# Mutations at the interface between an antibody Fv and a DUF2188 protein

One glutamate stood out in the binding site: it lay on a strand of the target, a DUF2188 domain-containing protein from Catellatospora, and formed hydrogen bonds with both chains of the starting antibody Fv. All structures and changes in binding described here were computed, not measured.

Target sequence: MQRTVYRVMPAGQKWELREGERVVASHDRKEDLVNQARQTARDSKPSQLVIHDGEGRVEDESTYQDDPFPPAG

Starting Fv: VH: QVQLQESGPGLVKPSETLSLTCTVSGGSISRNSRTWIRQPPGKGLEWIGYITKRGNPHYNPSLKSRVTISVDTSKSQFSLKLSSVTAADTAVYYCATDSGSTVTGGLVMKVWGHGTTVTVSS VL: DIQMTQSPSSVSASVGDRVTITCRASQGVGNVLAWYQQKPGKAPKLLIYAASKLASGVPSRFSGSGSGTDFTLTISSLQPEDFATYYCQQGFIDPYTFGQGTKVEIK

The two are predicted to dock like this:
């Protein structure tokens, strides 16, 4: 299954949202970019969002797709 | 500097649960993603799964229904449980943590444990 | 899943030789590609990250190149301690996957 991959990454004094290697948004504040990134990933399902910390480490990873096994109750 | 050490039983019977612990020393367990990787005898490396810094688990789909990775921050440990094992699960099991890079992103394993051999046999 | 295919499976070489190992991803991974060295009975050791960046303490005879789907690890002048198995690994998206390995053996 192919997922569109989004990354929130540090870029100098700013933060960038990337789709693959393409920069699709840039913000001074990480939390503003993360909010935009989550919406972008939800609107482009199936997708994956990888959030990096300021040192480039993976901070979090989220999968956006429909759940094939919803809870029974 | 962070160091990792795997521990757990070296012999597991078929259909039982493989249970391993990775003990982290020389640094904080919560600063990095926590990963399990295995290597069957004479074969290559297979990523089992990881738990992100934020606590979200991600598992190899080939193992997903049988795998649980968990963290005990108070003991500086993270663990692997693999249920319903068969001989195909015989391998050296490694724990690892990622390395950050300000420009690359993605998962890269900089620090590895020494590995522990698990044999699945009657 | 992104398959990582290494070639050759093994190479027989002498000390001083230039050794080149290739890794191909089934889908683009940008530059999110690492190389590891593994000696018998030991854990893998990170050599290269971000396709071309040398990990701390790794000798400069090791270099990496490539982006997208095609990547190369080069040892410019093989040393006795370089006889080992080498693995590429994509870190772009889960499941994170390794190449099958390339064994570098003494001729």
């Amino acid at each position: 299954m192919q997922r569109t991959v989004y990354r929130v990454m540090p870029a100098g004094q700013k933060w960038e949202l990337r789709e693959g290697e393409r920069v699709v948004a840039s913000h001074d504040r990480k939390e503003d970019l993360v909010n935009q990134a989550r919406q972008t990933a939800r609107d482009s399902k199936p997708s994956q969002l990888v959030i990096h910390d300021g040192e480039g480490r993976v901070e979090d990873e989220s999968t956006y797709q429909d759940d094939p096994f919803p809870p029974a109750g | 500097q962070v160091q990792l050490q795997e521990s757990g039983p070296g012999l597991v019977k078929p259909s039982e649960t493989l249970s391993l612990t990775c003990t982290v020393s020389g640094g904080s367990i919560s600063r990095n993603s926590r990963t399990w990787i295995r290597q069957p005898p004479g074969k290559g490396l297979e990523w089992i799964g990881y738990i992100t810094k934020r606590g979200n688990p991600h598992y190899n789909p080939s193992l997903k229904s049988r795998v649980t990775i968990s963290v005990d921050t108070s003991k500086s440990q993270f663990s692997l449980k693999l249920s319903s094992v068969t001989a195909a699960d015989t391998a050296v099991y490694y724990c690892a943590t990622d390395s950050g890079s300000t420009v690359t992103g993605g998962l890269v394993m900089k620090v590895w444990g020494h590995g522990t051999t698990v044999t699945v046999s009657s | 899943d992104i398959q990582m295919t290494q070639s050759p499976s093994s190479v027989s070489a002498s000390v001083g030789d230039r050794v080149t190992i290739t890794c191909r991803a089934s889908q683009g991974v940008g530059n999110v590609l690492a190389w590891y060295q593994q000696k018998p009975g030991k854990a893998p050791k990170l050599l290269i990250y971000a396709a071309s960046k040398l990990a701390s303490g790794v000798p400069s005879r090791f270099s990496g190149s490539g982006s997208g789907t095609d990547f190369t690890l080069t040892i410019s002048s093989l040393q006795p301690e370089d006889f080992a198995t080498y693995y590429c690994q994509q870190g772009f998206i889960d499941p994170y996957t390794f190449g099958q390995g390339t064994k570098v053996e003494i001729k």

Numbering is sequential along each chain rather than by an antibody scheme. Binder residues are marked heavy or light, and unmarked residues, such as that glutamate, E61, belong to the target. Each trial was made on, and compared with, the best design so far, termed the working design.

## The light chain at V5, R7 and R18

Trial 1 introduced light F92Y in CDR-L3, where the phenylalanine lay against V5 and R7 and hydrogen-bonded to R7 through its backbone. Predicted binding rose sharply, and the mutation was kept. Tyrosine made the same contacts, so these did not explain the gain, although its hydroxyl may suit the polar surroundings of an arginine.

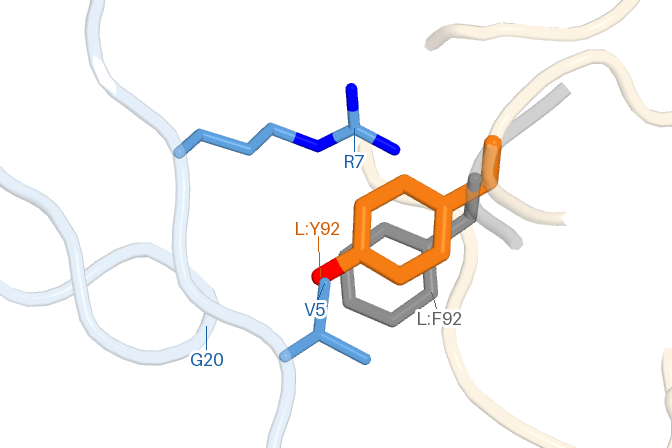
Light F92Y beside V5, R7 and G20, with the old side chain in gray, the new one in orange and target residues in blue. Dashes in these pictures mark polar contacts in a single prediction; some don't hold up in repeat predictions, and the text doesn't count them.

Trial 2 made light G30E in CDR-L1, replacing a glycine that only grazed E21. The predicted direction of binding was upward, and the mutation was retained. The glutamate formed a salt bridge with R18 and rested against E21. The new ion pair probably outweighed the cost of bringing two acids together.

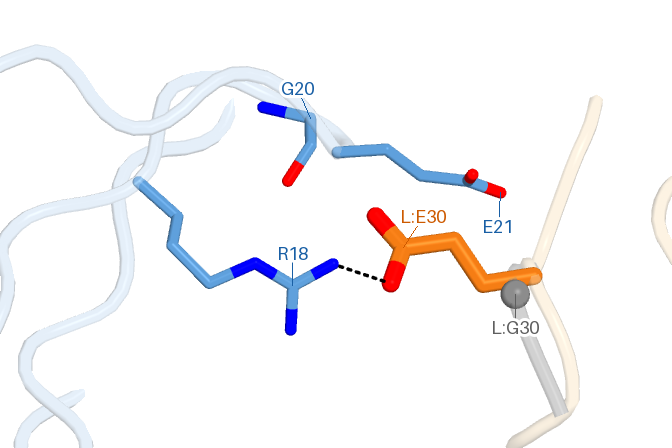
Light G30E with R18, G20 and E21.

## The CDR3 loops and CDR-H2 along G56 to E61

Trial 3 placed heavy T104P in CDR-H3, where threonine made marginal contact with G56 and R57. The variant was predicted to match the working design and was not adopted. Proline brushed only G56, and heavy Y50 lost contact with V58. This position apparently contributed little.

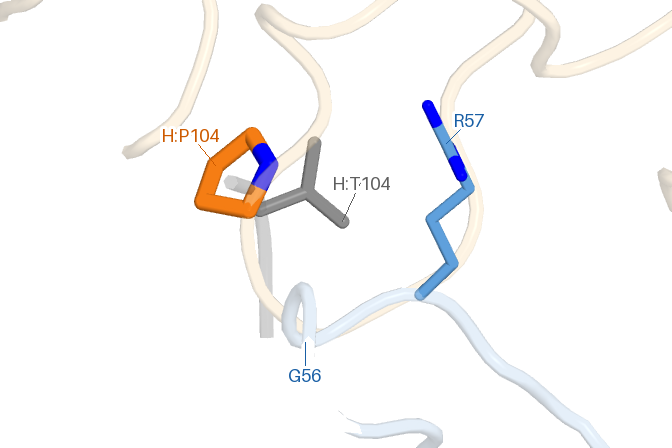
Heavy T104P with G56 and R57.

Trial 4 combined light E30R + light D94N. The glutamate had paired with R18, while the CDR-L3 aspartate had paired with R3, hydrogen-bonded to Q48 and sat near the like charge of E61. The computed result was a large loss of binding relative to the working design, and the pair was discarded. The asparagine bonded to Q48 and E61, but both salt bridges were gone and the new arginine faced R18. Repulsion there plausibly contributed, although the two effects were not separated.

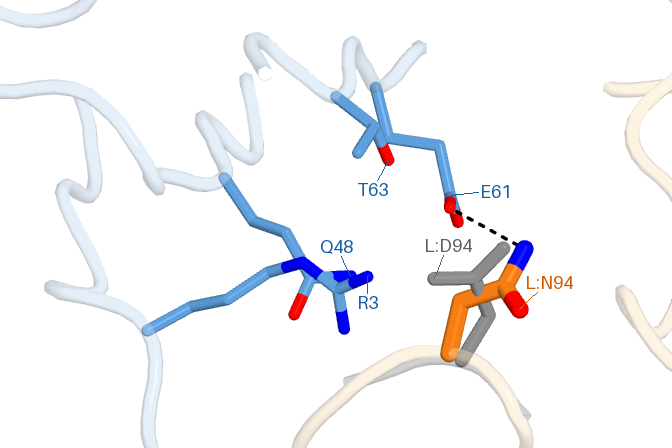
Light D94N with R3, Q48, E61 and T63.

Trial 5 tested heavy T52H + heavy G106L. The CDR-H2 threonine had hydrogen-bonded to D60, and the CDR-H3 glycine had skimmed target residues H52, G56 and V58. Modelled binding worsened greatly, and neither mutation was kept. The new histidine engaged V58 and E59 instead of D60, the leucine found no stable partner, and heavy K53 lost its backbone bond with E59. Either larger side chain may have disturbed the fit against the strand.

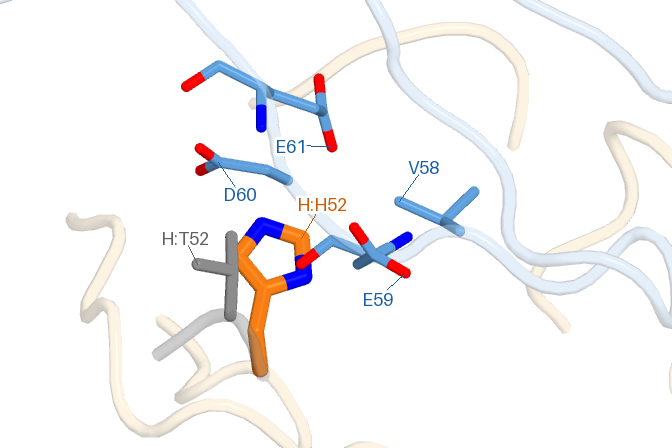
Heavy T52H with V58, E59, D60 and E61.

Trial 6 made heavy D98G in CDR-H3, removing an aspartate that lay against R57 and made a backbone hydrogen bond to it. Predicted binding dropped, so the aspartate stayed. Glycine held no persistent contact with the target. The loss of an acidic side chain beside R57, or added loop flexibility, could account for the decline.

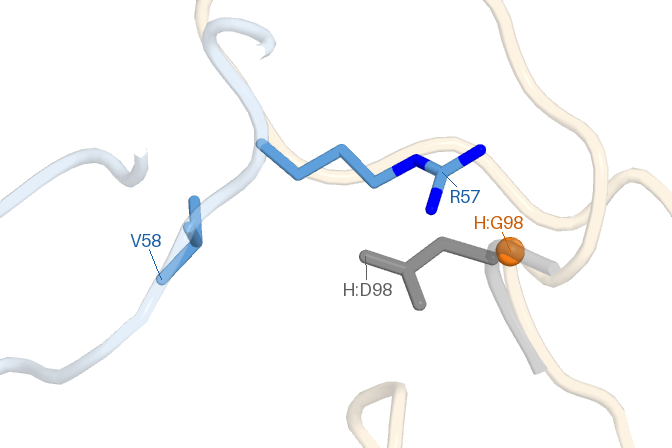
Heavy D98G with R57 and V58.

## CDR-L3 at Q48 and E61, with the heavy-chain loops

Trial 7 joined heavy S99G + light D94A. The CDR-H3 serine had scarcely reached R57, whereas the aspartate contacted R3, Q48 and E61. Computed binding moved upward, and both mutations entered the working design. Glycine remained at the fringe of R57, and alanine made backbone hydrogen bonds to Q48 and E61. Relief of repulsion with E61 may have repaid the lost R3 salt bridge, though the glycine could also have contributed.

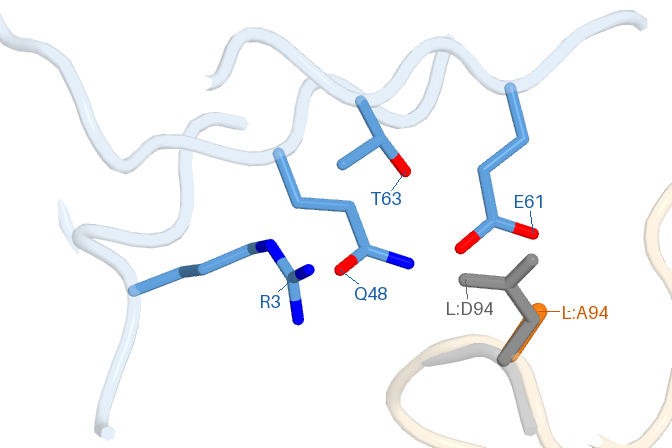
Light D94A with R3, Q48, E61 and T63.

Trial 8 introduced heavy G100L + light A94K. Both original residues had bonded through their backbones, the CDR-H3 glycine to R57 and the alanine to Q48 and E61. The variant was predicted to fall far short of the working design and was set aside. Leucine preserved the R57 bond, while lysine bonded to R3, Q48 and T63 but no longer to E61, and light I93 parted from Q48. One or both sites may have had little room for bulk.

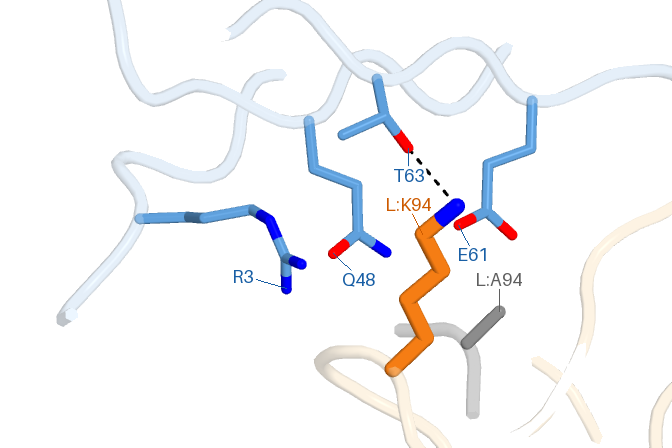
Light A94K with R3, Q48, E61 and T63.

Trial 9 paired heavy R54K + light I93P. The CDR-H2 arginine had lain along E59 and D60, forming a salt bridge with E59, and the isoleucine had rested on V5 and Q48. The prediction was a loss of binding relative to the working design, which was left unchanged. Both replacements kept those neighbours, but lysine made a backbone bond to E59 in place of the salt bridge, and heavy G105 lost its bond to R7. The missing ion pair or the rigidity of proline may have been responsible.

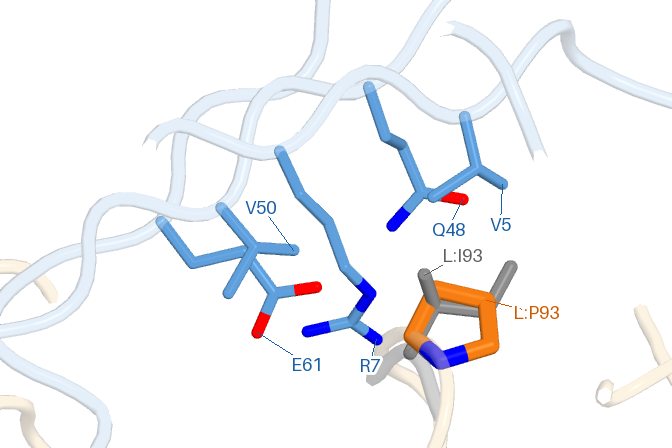
Light I93P with V5, R7, Q48, V50 and E61.

Trial 10 examined heavy T52K + light I93R, replacing the threonine bonded to D60 and the isoleucine on V5 and Q48. Predicted binding worsened severely, and the pair was rejected. The variant could not be placed reliably on the target, so its contacts were unknown. Poor accommodation of one or both long, positive side chains was only a conjecture.

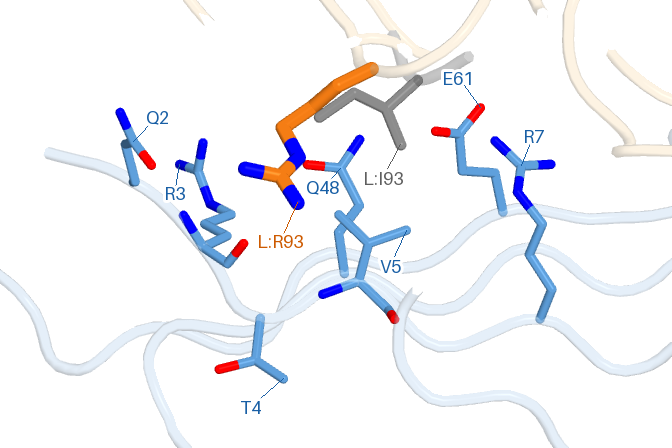
Light I93R, laid onto the earlier design's pose, with target residues including R3, V5, R7 and Q48.

Trial 11 combined heavy N56Y + light A94N. The CDR-H2 asparagine had bonded to the backbone of E61, and the alanine backbone to Q48 and E61. Computed binding dropped steeply, and neither mutation was retained. Tyrosine leaned on D60, which lost its contacts with heavy T52 and heavy R54, and the new asparagine bonded only to E61. The ring may have crowded CDR-H2, but asparagine at light position 94 had now accompanied two large losses and was also suspect.

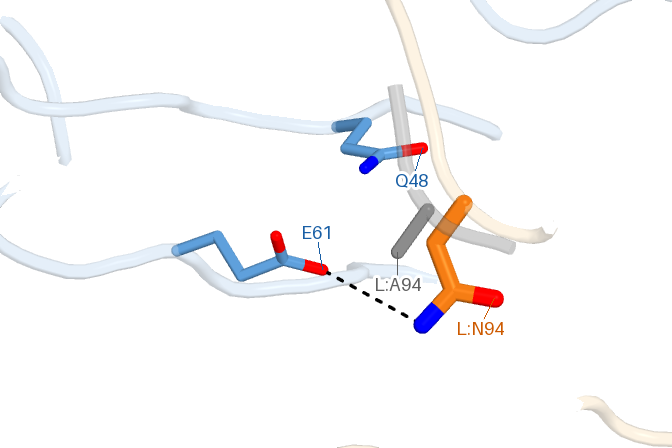
Light A94N with Q48 and E61.

## CDR-H3 at the E55–G56 loop

Trial 12 made heavy V103G at a valine with no lasting target contact. Predicted binding showed no clear movement, and valine was kept. Glycine gained a backbone-to-backbone hydrogen bond with E55, while heavy K53 came near the like charge of R57. These effects may have cancelled.

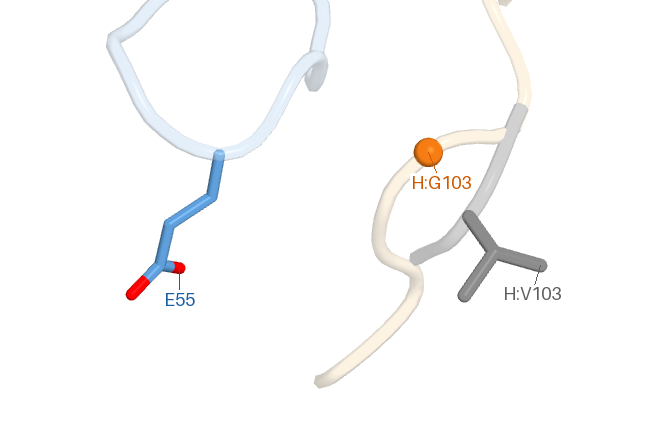
Heavy V103G with E55.

Trial 13 repeated heavy T104P on the updated working design, in which threonine grazed only G56. The variant again matched the working design in predicted binding and was not carried forward. Proline made faint contact with M9 and G56, consistent with a tolerant, peripheral position.

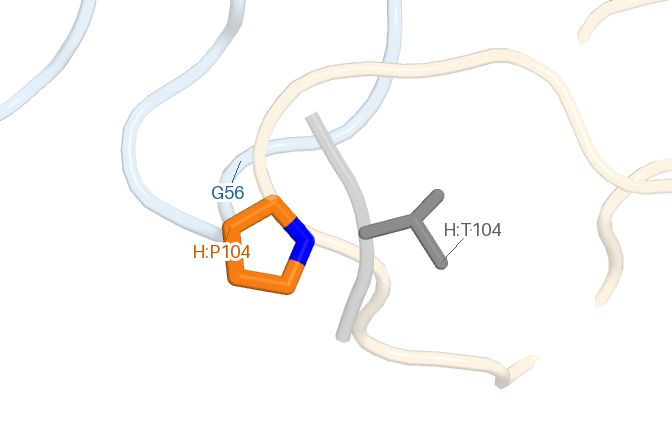
Heavy T104P with G56.

## The V5–R7 strand and the CDR1 loops

Trial 14 tested light I93Y, replacing the isoleucine that rested on V5 and Q48. The computed result was binding on a par with the working design, so isoleucine remained. Tyrosine kept both contacts and reached R3, but the light E30 salt bridge with R18 and the light A94 bond to Q48 disappeared. The added packing perhaps just offset those losses.

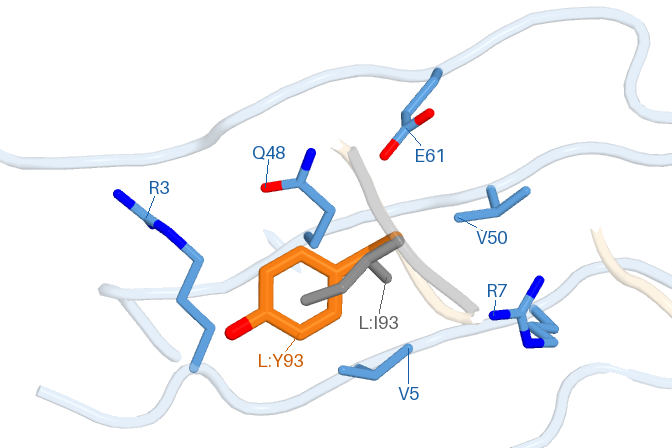
Light I93Y with target residues including R3, V5 and Q48.

Trial 15 introduced heavy R31K + light V32F. The CDR-H1 arginine, paired with E55 at the start, by now only brushed R57, and the CDR-L1 valine had no stable contact. Predicted binding improved, and both mutations were kept. Lysine stayed marginal, whereas phenylalanine settled against R7. Elsewhere, heavy H58 met S62 and heavy L107 met V58, while heavy G105 lost its bond to R7. A cation–π interaction with R7 was a plausible cause, although neither mutation was tested alone.

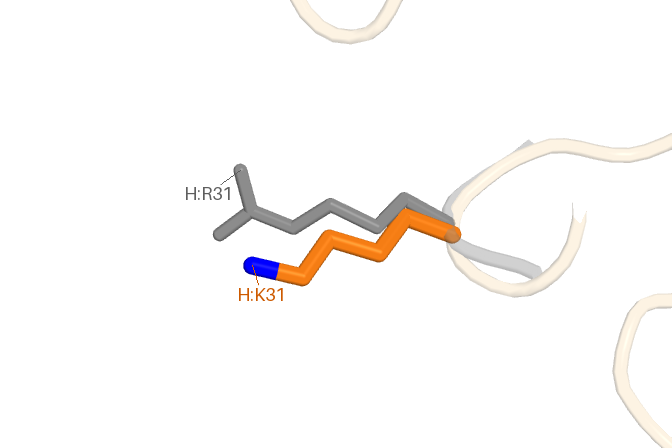
Heavy R31K, with no target residue close enough to be drawn.

## The interface as a whole

The best design came from trial 15 and carried heavy R31K + S99G and light G30E + V32F + F92Y + D94A. It was predicted to bind far better than the starting Fv, and its interface was modelled with confidence.

Final Fv: VH: QVQLQESGPGLVKPSETLSLTCTVSGGSISKNSRTWIRQPPGKGLEWIGYITKRGNPHYNPSLKSRVTISVDTSKSQFSLKLSSVTAADTAVYYCATDGGSTVTGGLVMKVWGHGTTVTVSS VL: DIQMTQSPSSVSASVGDRVTITCRASQGVENFLAWYQQKPGKAPKLLIYAASKLASGVPSRFSGSGSGTDFTLTISSLQPEDFATYYCQQGYIAPYTFGQGTKVEIK

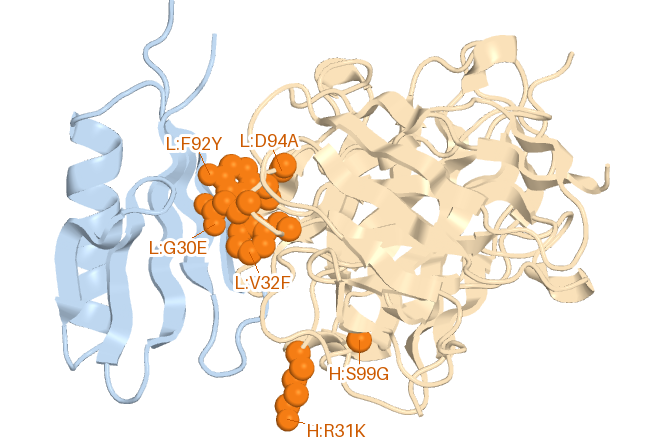
The final complex, with the target in pale blue, the binder in pale orange and side chains that differ from the start as orange spheres.

On the light chain, the predictions favored aromatic side chains around V5 and R7, most clearly light Y92 and possibly light F32, together with an acid at light position 30 facing R18. Light position 93 accepted isoleucine or tyrosine. Beside E61, which heavy Y50 and light Y96 held by hydrogen bonds, a small, uncharged alanine fared best at light position 94, although only paired trials supported this.

On the heavy chain, the predictions favored preserving the polar contacts along R57 to E61: heavy D98 beside R57, heavy R54 paired with E59, and the compact heavy T52 and heavy N56 bonded to D60. The mutations at heavy positions 103 and 104 made little difference. The predictions argued against glycine at heavy position 98 and, less certainly because the mutations came in pairs, against a positive charge facing R18, proline or arginine at light position 93, asparagine or lysine at light position 94, and added bulk at heavy positions 52, 56, 100 and 106.